Scientist: How does an antibody grip a site made of alanine-rich helices, a few charged side chains and loops with exposed backbone? The target is a universal stress protein from a Betaproteobacteria bacterium.

Target sequence: MFKILLATDGSEHGKRTLEKVLELSATMSTPAQVHVLNVQEAPVVYGAAEVYLPYEKAEQLVREAGQKIADDAAAALRNAGLAPVAEVSVGDVAPAIARRARELGCDLIAMGTRGMGAVGNLVLGSAATKVIHLSDIPVMLVH

Starting Fv, each chain numbered sequentially: VH: QVQLVESGAEVKKPGSSVKVSCKASGGTFSEMLISWVRQAPGRGLEWMGRFIVLISKANYAQNFPGRVTITADKSTSTVYMELRSLTSDDTAVYYCARALGSGFYPVWGQGTMVTVSS VL: AIRMTQSPSTLSASVGDRVTITCRASQTIDNYLAWYQQKPGKAPKLLIYDATSLESGVPSRFSGSGSGTEFTLTISSLQPDDFATYYCQQSYDQLSITFGQGTRLEIK

Structure prediction before any mutation:
Amino acid sequence: MFKILLATDGSEHGKRTLEKVLELSATMSTPAQVHVLNVQEAPVVYGAAEVYLPYEKAEQLVREAGQKIADDAAAALRNAGLAPVAEVSVGDVAPAIARRARELGCDLIAMGTRGMGAVGNLVLGSAATKVIHLSDIPVMLVH
Amino acid sequence: QVQLVESGAEVKKPGSSVKVSCKASGGTFSEMLISWVRQAPGRGLEWMGRFIVLISKANYAQNFPGRVTITADKSTSTVYMELRSLTSDDTAVYYCARALGSGFYPVWGQGTMVTVSS
Amino acid sequence: AIRMTQSPSTLSASVGDRVTITCRASQTIDNYLAWYQQKPGKAPKLLIYDATSLESGVPSRFSGSGSGTEFTLTISSLQPDDFATYYCQQSYDQLSITFGQGTRLEIK
Repeated sequence: MFKILLATDGSEHGKRTLEKVLELSATMSTPAQVHVLNVQEAPVVYGAAEVYLPYEKAEQLVREAGQKIADDAAAALRNAGLAPVAEVSVGDVAPAIARRARELGCDLIAMGTRGMGAVGNLVLGSAATKVIHLSDIPVMLVH
Repeated sequence: QVQLVESGAEVKKPGSSVKVSCKASGGTFSEMLISWVRQAPGRGLEWMGRFIVLISKANYAQNFPGRVTITADKSTSTVYMELRSLTSDDTAVYYCARALGSGFYPVWGQGTMVTVSS
Repeated sequence: AIRMTQSPSTLSASVGDRVTITCRASQTIDNYLAWYQQKPGKAPKLLIYDATSLESGVPSRFSGSGSGTEFTLTISSLQPDDFATYYCQQSYDQLSITFGQGTRLEIK
């Protein structure tokens, strides 16, 4: 069974990536097994702010936000006849993507060329550049 | 809950075409996968093809070479199946069904009887 | 195409009986199997998906088992409402979905 790690950040690029994964899977007799991953950067909580929002609570909030992003993407794929798994992780984005794809034995990593923080012209985002460098698994970049 | 309502029964002559509609309500039409399955009187179920709305892609069963076209109209939440070059062997009830997950069909239309007679 | 063969083709049984219907695939389909019930003049109704998972609202007397090439649908205590035709369906090849030929369950 062909396994795809779909790394999504909920952006418009993430939606286009999802659609491309679905297009690829639609050519297969047995659809791709899609693992949807959102990676949230660890929150930074300074000094006095920690009194009102402890780090553990801040991490829970970003994890919940990321889980919603992953769940929404998985729901769209499920409605389209796939059986995806949704996951969130908190940490360094590109290493987390590359590591998780290797752990799962994925055949392909699918991600956008730019994330939610991207500004300006069609420039390859830092996460995508790092994933290409870190991974032995083929990477499909969607713009 | 998702519901599928098909167009009414049709009587057709050999050599003509038929176009059956399947209107979806409830749920998010733009993300649906709709398949067409037919059943000749007293016979079993035969898959004809599918349409993946999100990417506007159809796939067709090889038993209907070049005879089936499946399309969708997002503005009316409707999927259409057209079967061309009809023969009496095409007399059947035509169902649309919504696929989920690993490709099972929890929701079906009521069926459209198509009778092909000279 | 993956050929699905059901047995028996017709089954006569009485209310309260335990009945078993089998479905055999021409190749492994893992757990990509669904069971449907169909009554005359009605669309098929999903009973079981993924070989063993009971669809919401389906009575618990229905159960599915098997994997790979051989699957069974079991009705533990047959009720009057259960007299119908039953179909298995593979979705391992989603570009060529196929159904079994059907098993007609009749009252004895």

Colleague: Small side chains offer little to bury, while backbone groups need well-aligned partners. All the structures and binding outcomes here are computer predictions, not measurements. Each variant is compared with the template, the best design up to that point.

Scientist: What does VH p.Lys57Tyr do in CDR-H2?

Colleague: Computed binding goes down, so Lys stays. Both side chains rest against target Ala26, and the ring gains no new partner. The lost positive charge may matter beside a target helix carrying Glu19 and Glu23.

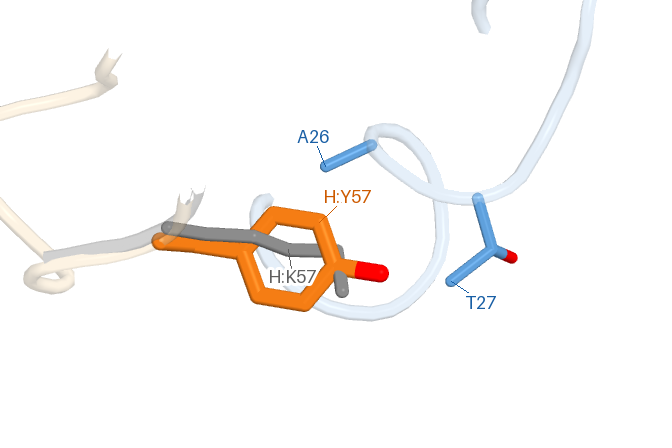
VH p.Lys57Tyr near target Ala26 and Thr27, with the old side chain gray, the new one orange and target residues blue. Dashes in these pictures mark polar contacts in a single prediction; the text follows the consensus of the predictions, so the two can differ.

Scientist: And VL p.Tyr92Phe, in CDR-L3?

Colleague: Predicted binding is about the same, and the template keeps Tyr. The hydrogen bond to target Thr30 comes from this residue's backbone, so Phe makes it too. The hydroxyl appears dispensable.

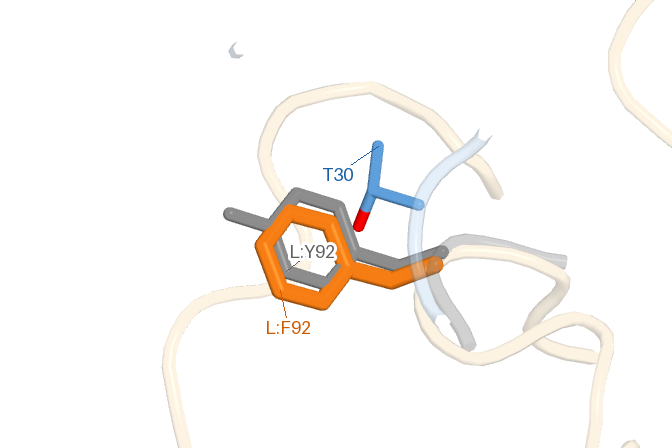
VL p.Tyr92Phe beside target Thr30.

Scientist: What about VH p.Leu100Ile in CDR-H3?

Colleague: That swap is predicted to be advantageous, and it enters the template. Leu grazes target Arg78, Asn79 and Gly81, while Ile grazes only Arg78 and Gly81, so contacts don't explain the gain. Branching closer to the backbone might help shape the loop.

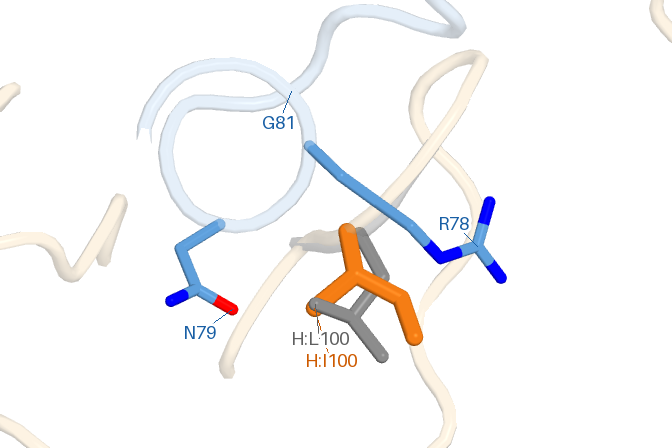
VH p.Leu100Ile with target Arg78, Asn79 and Gly81.

Scientist: How does VH p.Lys57Arg fare?

Colleague: It is predicted to be tolerated, without a gain, so Lys remains. In this template Lys only brushes target Ala26, and Arg extends that light contact to Glu23 and Thr27. Given the Tyr result, the position seems to prefer a flexible, positive side chain.

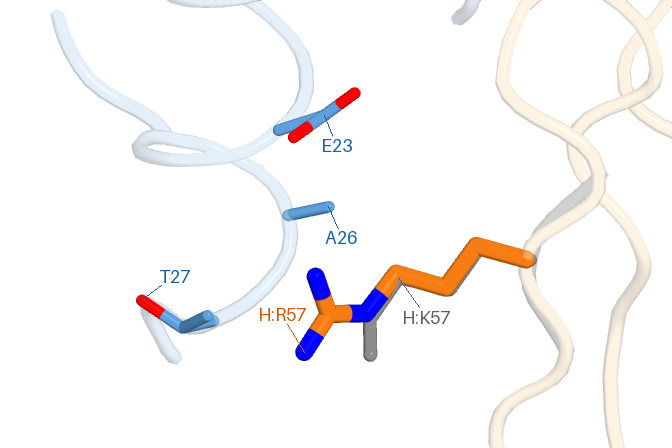
VH p.Lys57Arg with target Glu23, Ala26 and Thr27.

Scientist: What happens with VH p.Glu31Ala in CDR-H1?

Colleague: Computed binding drops sharply, and the swap is discarded. Glu lies against target Ala76 and Asn79 and hydrogen-bonds to Asn79. With Ala, the complex has no reliable predicted arrangement. A methyl group offers neither the reach nor the polar tip, which suggests that this side chain is an anchor.

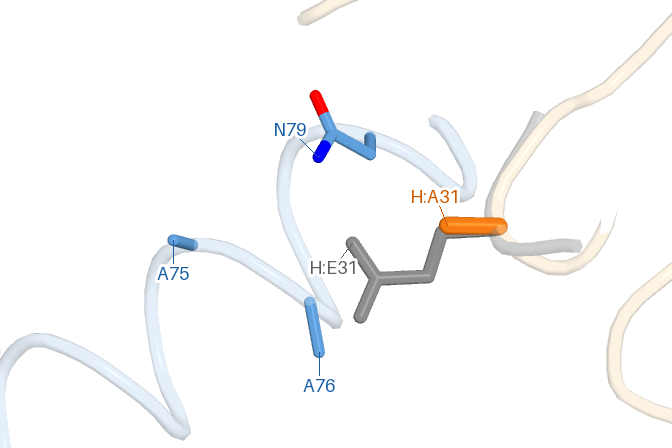
VH p.Glu31Ala with target Ala75, Ala76 and Asn79.

Scientist: And VH p.Ser102Glu in CDR-H3?

Colleague: It leaves predicted binding essentially level, so Ser stays. Ser skims target Gly81 and Ala83, whereas Glu settles against Ala83. Alanine offers nothing to a carboxylate, which may be why the closer contact brings no benefit.

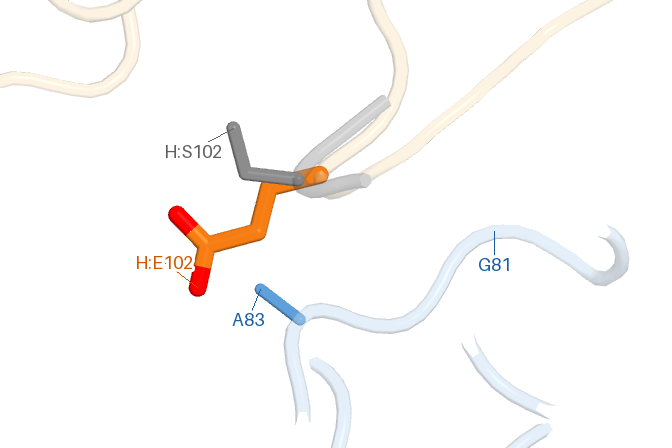
VH p.Ser102Glu with target Gly81 and Ala83.

Scientist: What does VH p.Ile100Val give?

Colleague: A poorer predicted binder, so Ile holds its place. Both residues lightly touch target Arg78 and Gly81, leaving the difference unexplained by contacts. Val shares Ile's branching and Leu its size, yet both do worse, so the loop may need the two features together.

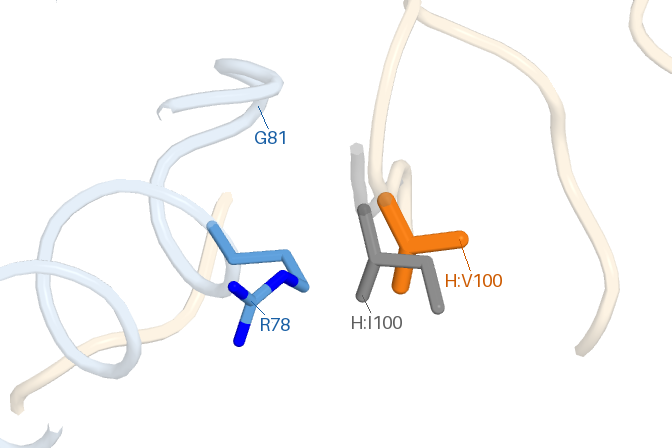
VH p.Ile100Val with target Arg78 and Gly81.

Scientist: How about VH p.Ile55Leu in CDR-H2?

Colleague: The swap is predicted to be damaging and is left out. Ile spans target Glu19, Leu22 and Glu23 along a helix face. Leu keeps the latter two but loses Glu19. The two are similarly hydrophobic, so shape probably decides the fit.

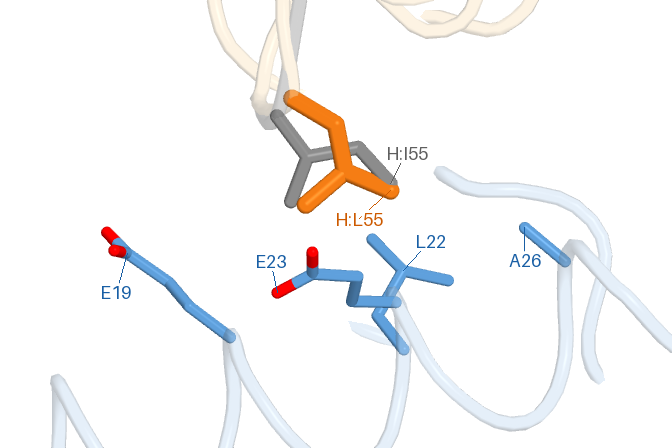
VH p.Ile55Leu with target Glu19, Leu22, Glu23 and Ala26.

Scientist: What comes of VL p.Gln94Pro in CDR-L3?

Colleague: It is a much poorer predicted binder, and Gln stays. Gln makes a backbone-to-backbone hydrogen bond with target Ser29 and leans on Pro31. The variant yields no trustworthy pose. Proline lacks an amide hydrogen and restricts the backbone, either of which could disrupt that pairing.

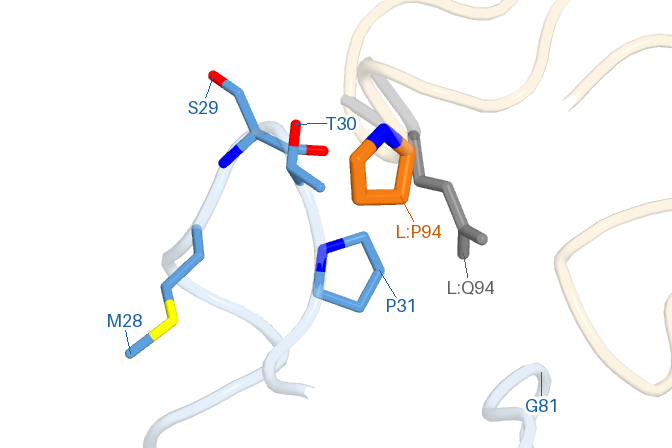
VL p.Gln94Pro, laid onto the earlier design's pose, with target Met28, Ser29, Thr30, Pro31 and Gly81.

Scientist: And VH p.Glu31Gln?

Colleague: Computed binding goes up, and Gln joins Ile100 in the template. It keeps Glu's contacts with target Ala76 and Asn79, including the hydrogen bond to Asn79. A neutral amide has the same reach, can both donate and accept hydrogen bonds, and is easier to strip of water. That plausibly suits these uncharged partners.

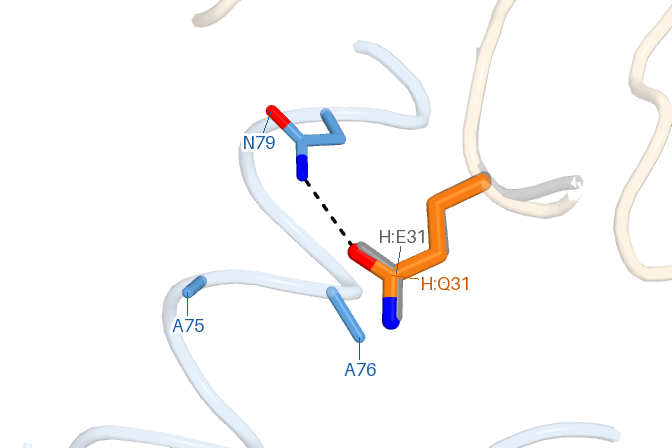
VH p.Glu31Gln with target Ala75, Ala76 and Asn79.

Scientist: What is the effect of VL p.Gln94Arg?

Colleague: There is no clear change in predicted binding, so the template keeps Gln. Arg preserves the backbone pairing with target Ser29 and the contact with Pro31, and adds a hydrogen bond to the backbone of Gly81. Set beside Pro, this suggests that the main-chain pairing matters more than an extra side-chain bond.

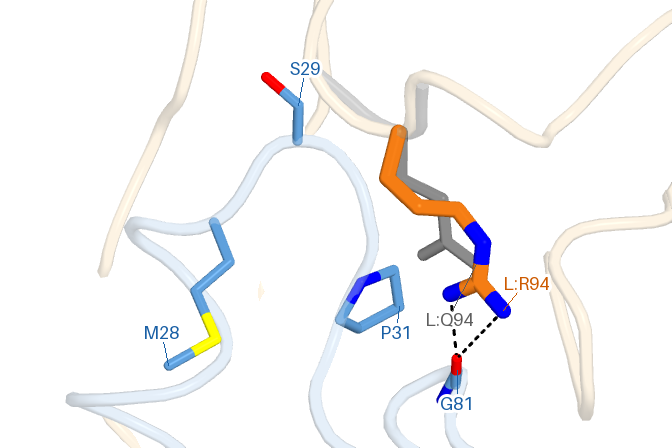
VL p.Gln94Arg with target Met28, Ser29, Pro31 and Gly81.

Scientist: What about its neighbor, with VL p.Asp93Asn?

Colleague: This variant is a better predicted binder and becomes the template. Asn sits against target Ser29 just as Asp does, but VL Gln94 now gains hydrogen bonds to the backbone of target Ser25 and Met28. Removing the charge may let the loop settle closer to the target's main chain.

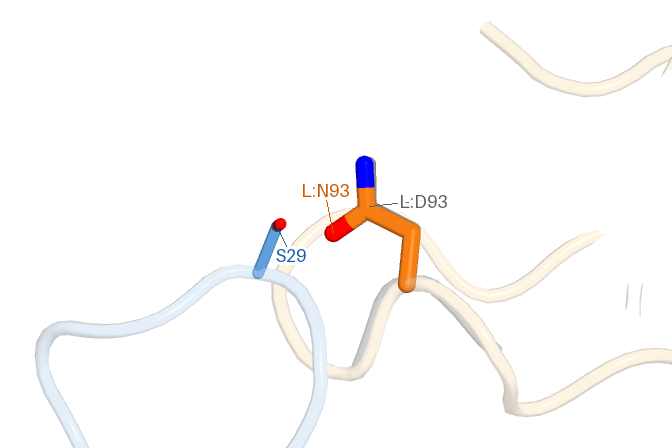
VL p.Asp93Asn beside target Ser29.

Scientist: How does VH p.Gln31Glu behave in this template?

Colleague: It is predicted to be severely damaging, so Gln is retained. Glu still touches target Ala76 and hydrogen-bonds to Asn79, but loses Gln's packing against Asn79 and its backbone pairing with Ala80. VL Gln94 also loses its bonds to target Ser25 and Met28. The charge here may unsettle the seating of both chains.

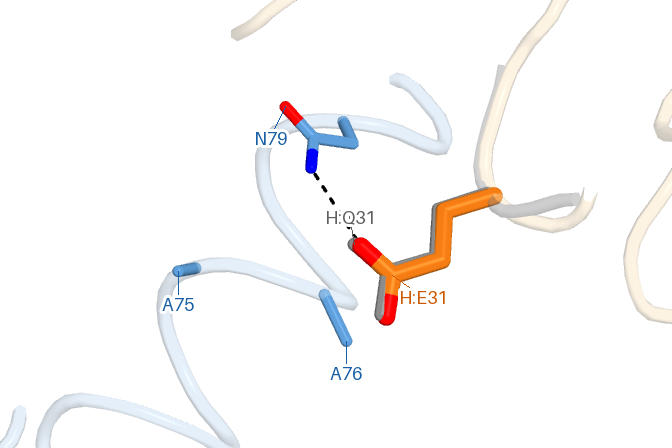
VH p.Gln31Glu with target Ala75, Ala76 and Asn79.

Scientist: And VL p.Ser91Gly in CDR-L3?

Colleague: Computed binding holds roughly steady, and Ser stays. Ser makes glancing contact with target Pro31, while Gly has no consistent partner. VL Tyr32 picks up a contact with target Thr30, so a small loss and a small gain may cancel.

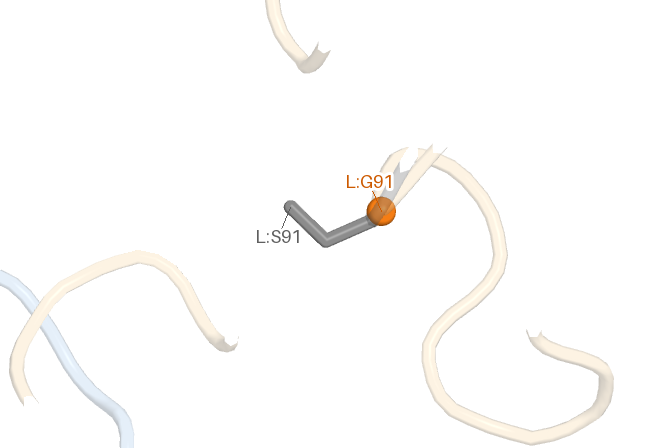
VL p.Ser91Gly, with no target residue close enough to be drawn.

Scientist: What does VH p.Phe104Gln do in CDR-H3?

Colleague: The swap is predicted to be tolerated but no improvement, and the template keeps Phe. Either residue only skirts target Arg78, so the aromatic ring seems to contribute little there.

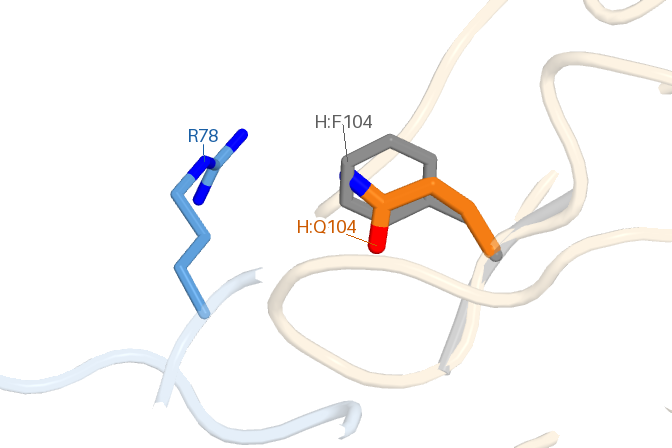
VH p.Phe104Gln near target Arg78.

Scientist: Which design comes out best overall?

Colleague: The one carrying VH p.Leu100Ile, VH p.Glu31Gln and VL p.Asp93Asn. It is a far better predicted binder than the starting Fv, and its interface is modelled with confidence.

Final sequence: VH: QVQLVESGAEVKKPGSSVKVSCKASGGTFSQMLISWVRQAPGRGLEWMGRFIVLISKANYAQNFPGRVTITADKSTSTVYMELRSLTSDDTAVYYCARAIGSGFYPVWGQGTMVTVSS VL: AIRMTQSPSTLSASVGDRVTITCRASQTIDNYLAWYQQKPGKAPKLLIYDATSLESGVPSRFSGSGSGTEFTLTISSLQPDDFATYYCQQSYNQLSITFGQGTRLEIK

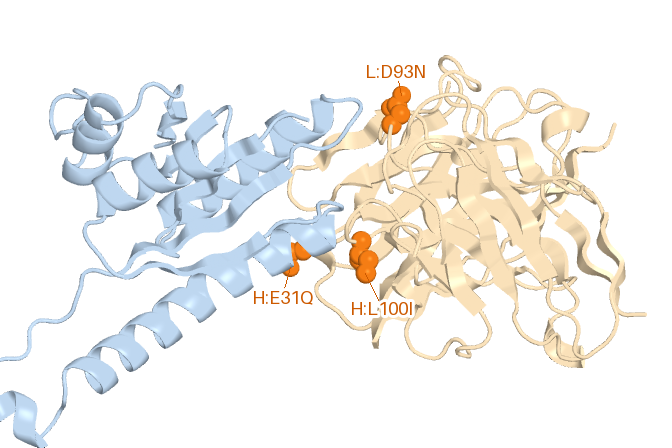
The whole final complex, with the target pale blue, the binder pale orange and side chains that differ from the start as orange spheres.

Scientist: So what does this target want from a binder?

Colleague: The predictions favor neutral amides and backbone pairing in two regions. Around target Ala76 to Ala80, VH position 31 needs Gln's length and uncharged polar tip. Along target Ser25 to Pro31, VL position 93 does better with Asn, and position 94 works with Gln or Arg, which both keep the main-chain bond to Ser29.

Shape counts too, with Ile favored at VH position 55, against target Leu22, and at VH position 100. VH position 57 suits Lys or Arg. The modelled interface also includes hydrogen bonds from VH Arg50 to target Ala26 and from VH Arg98 to target Asn79, though no variant tests them. VL positions 91 and 92 and VH positions 102 and 104 each accept the one alternative tried.

The predictions argue most strongly against Ala or Glu at VH position 31 and Pro at VL position 94. They also disfavor Asp at VL position 93 and, in VH, Tyr at 57, Leu at 55, and Leu or Val at 100.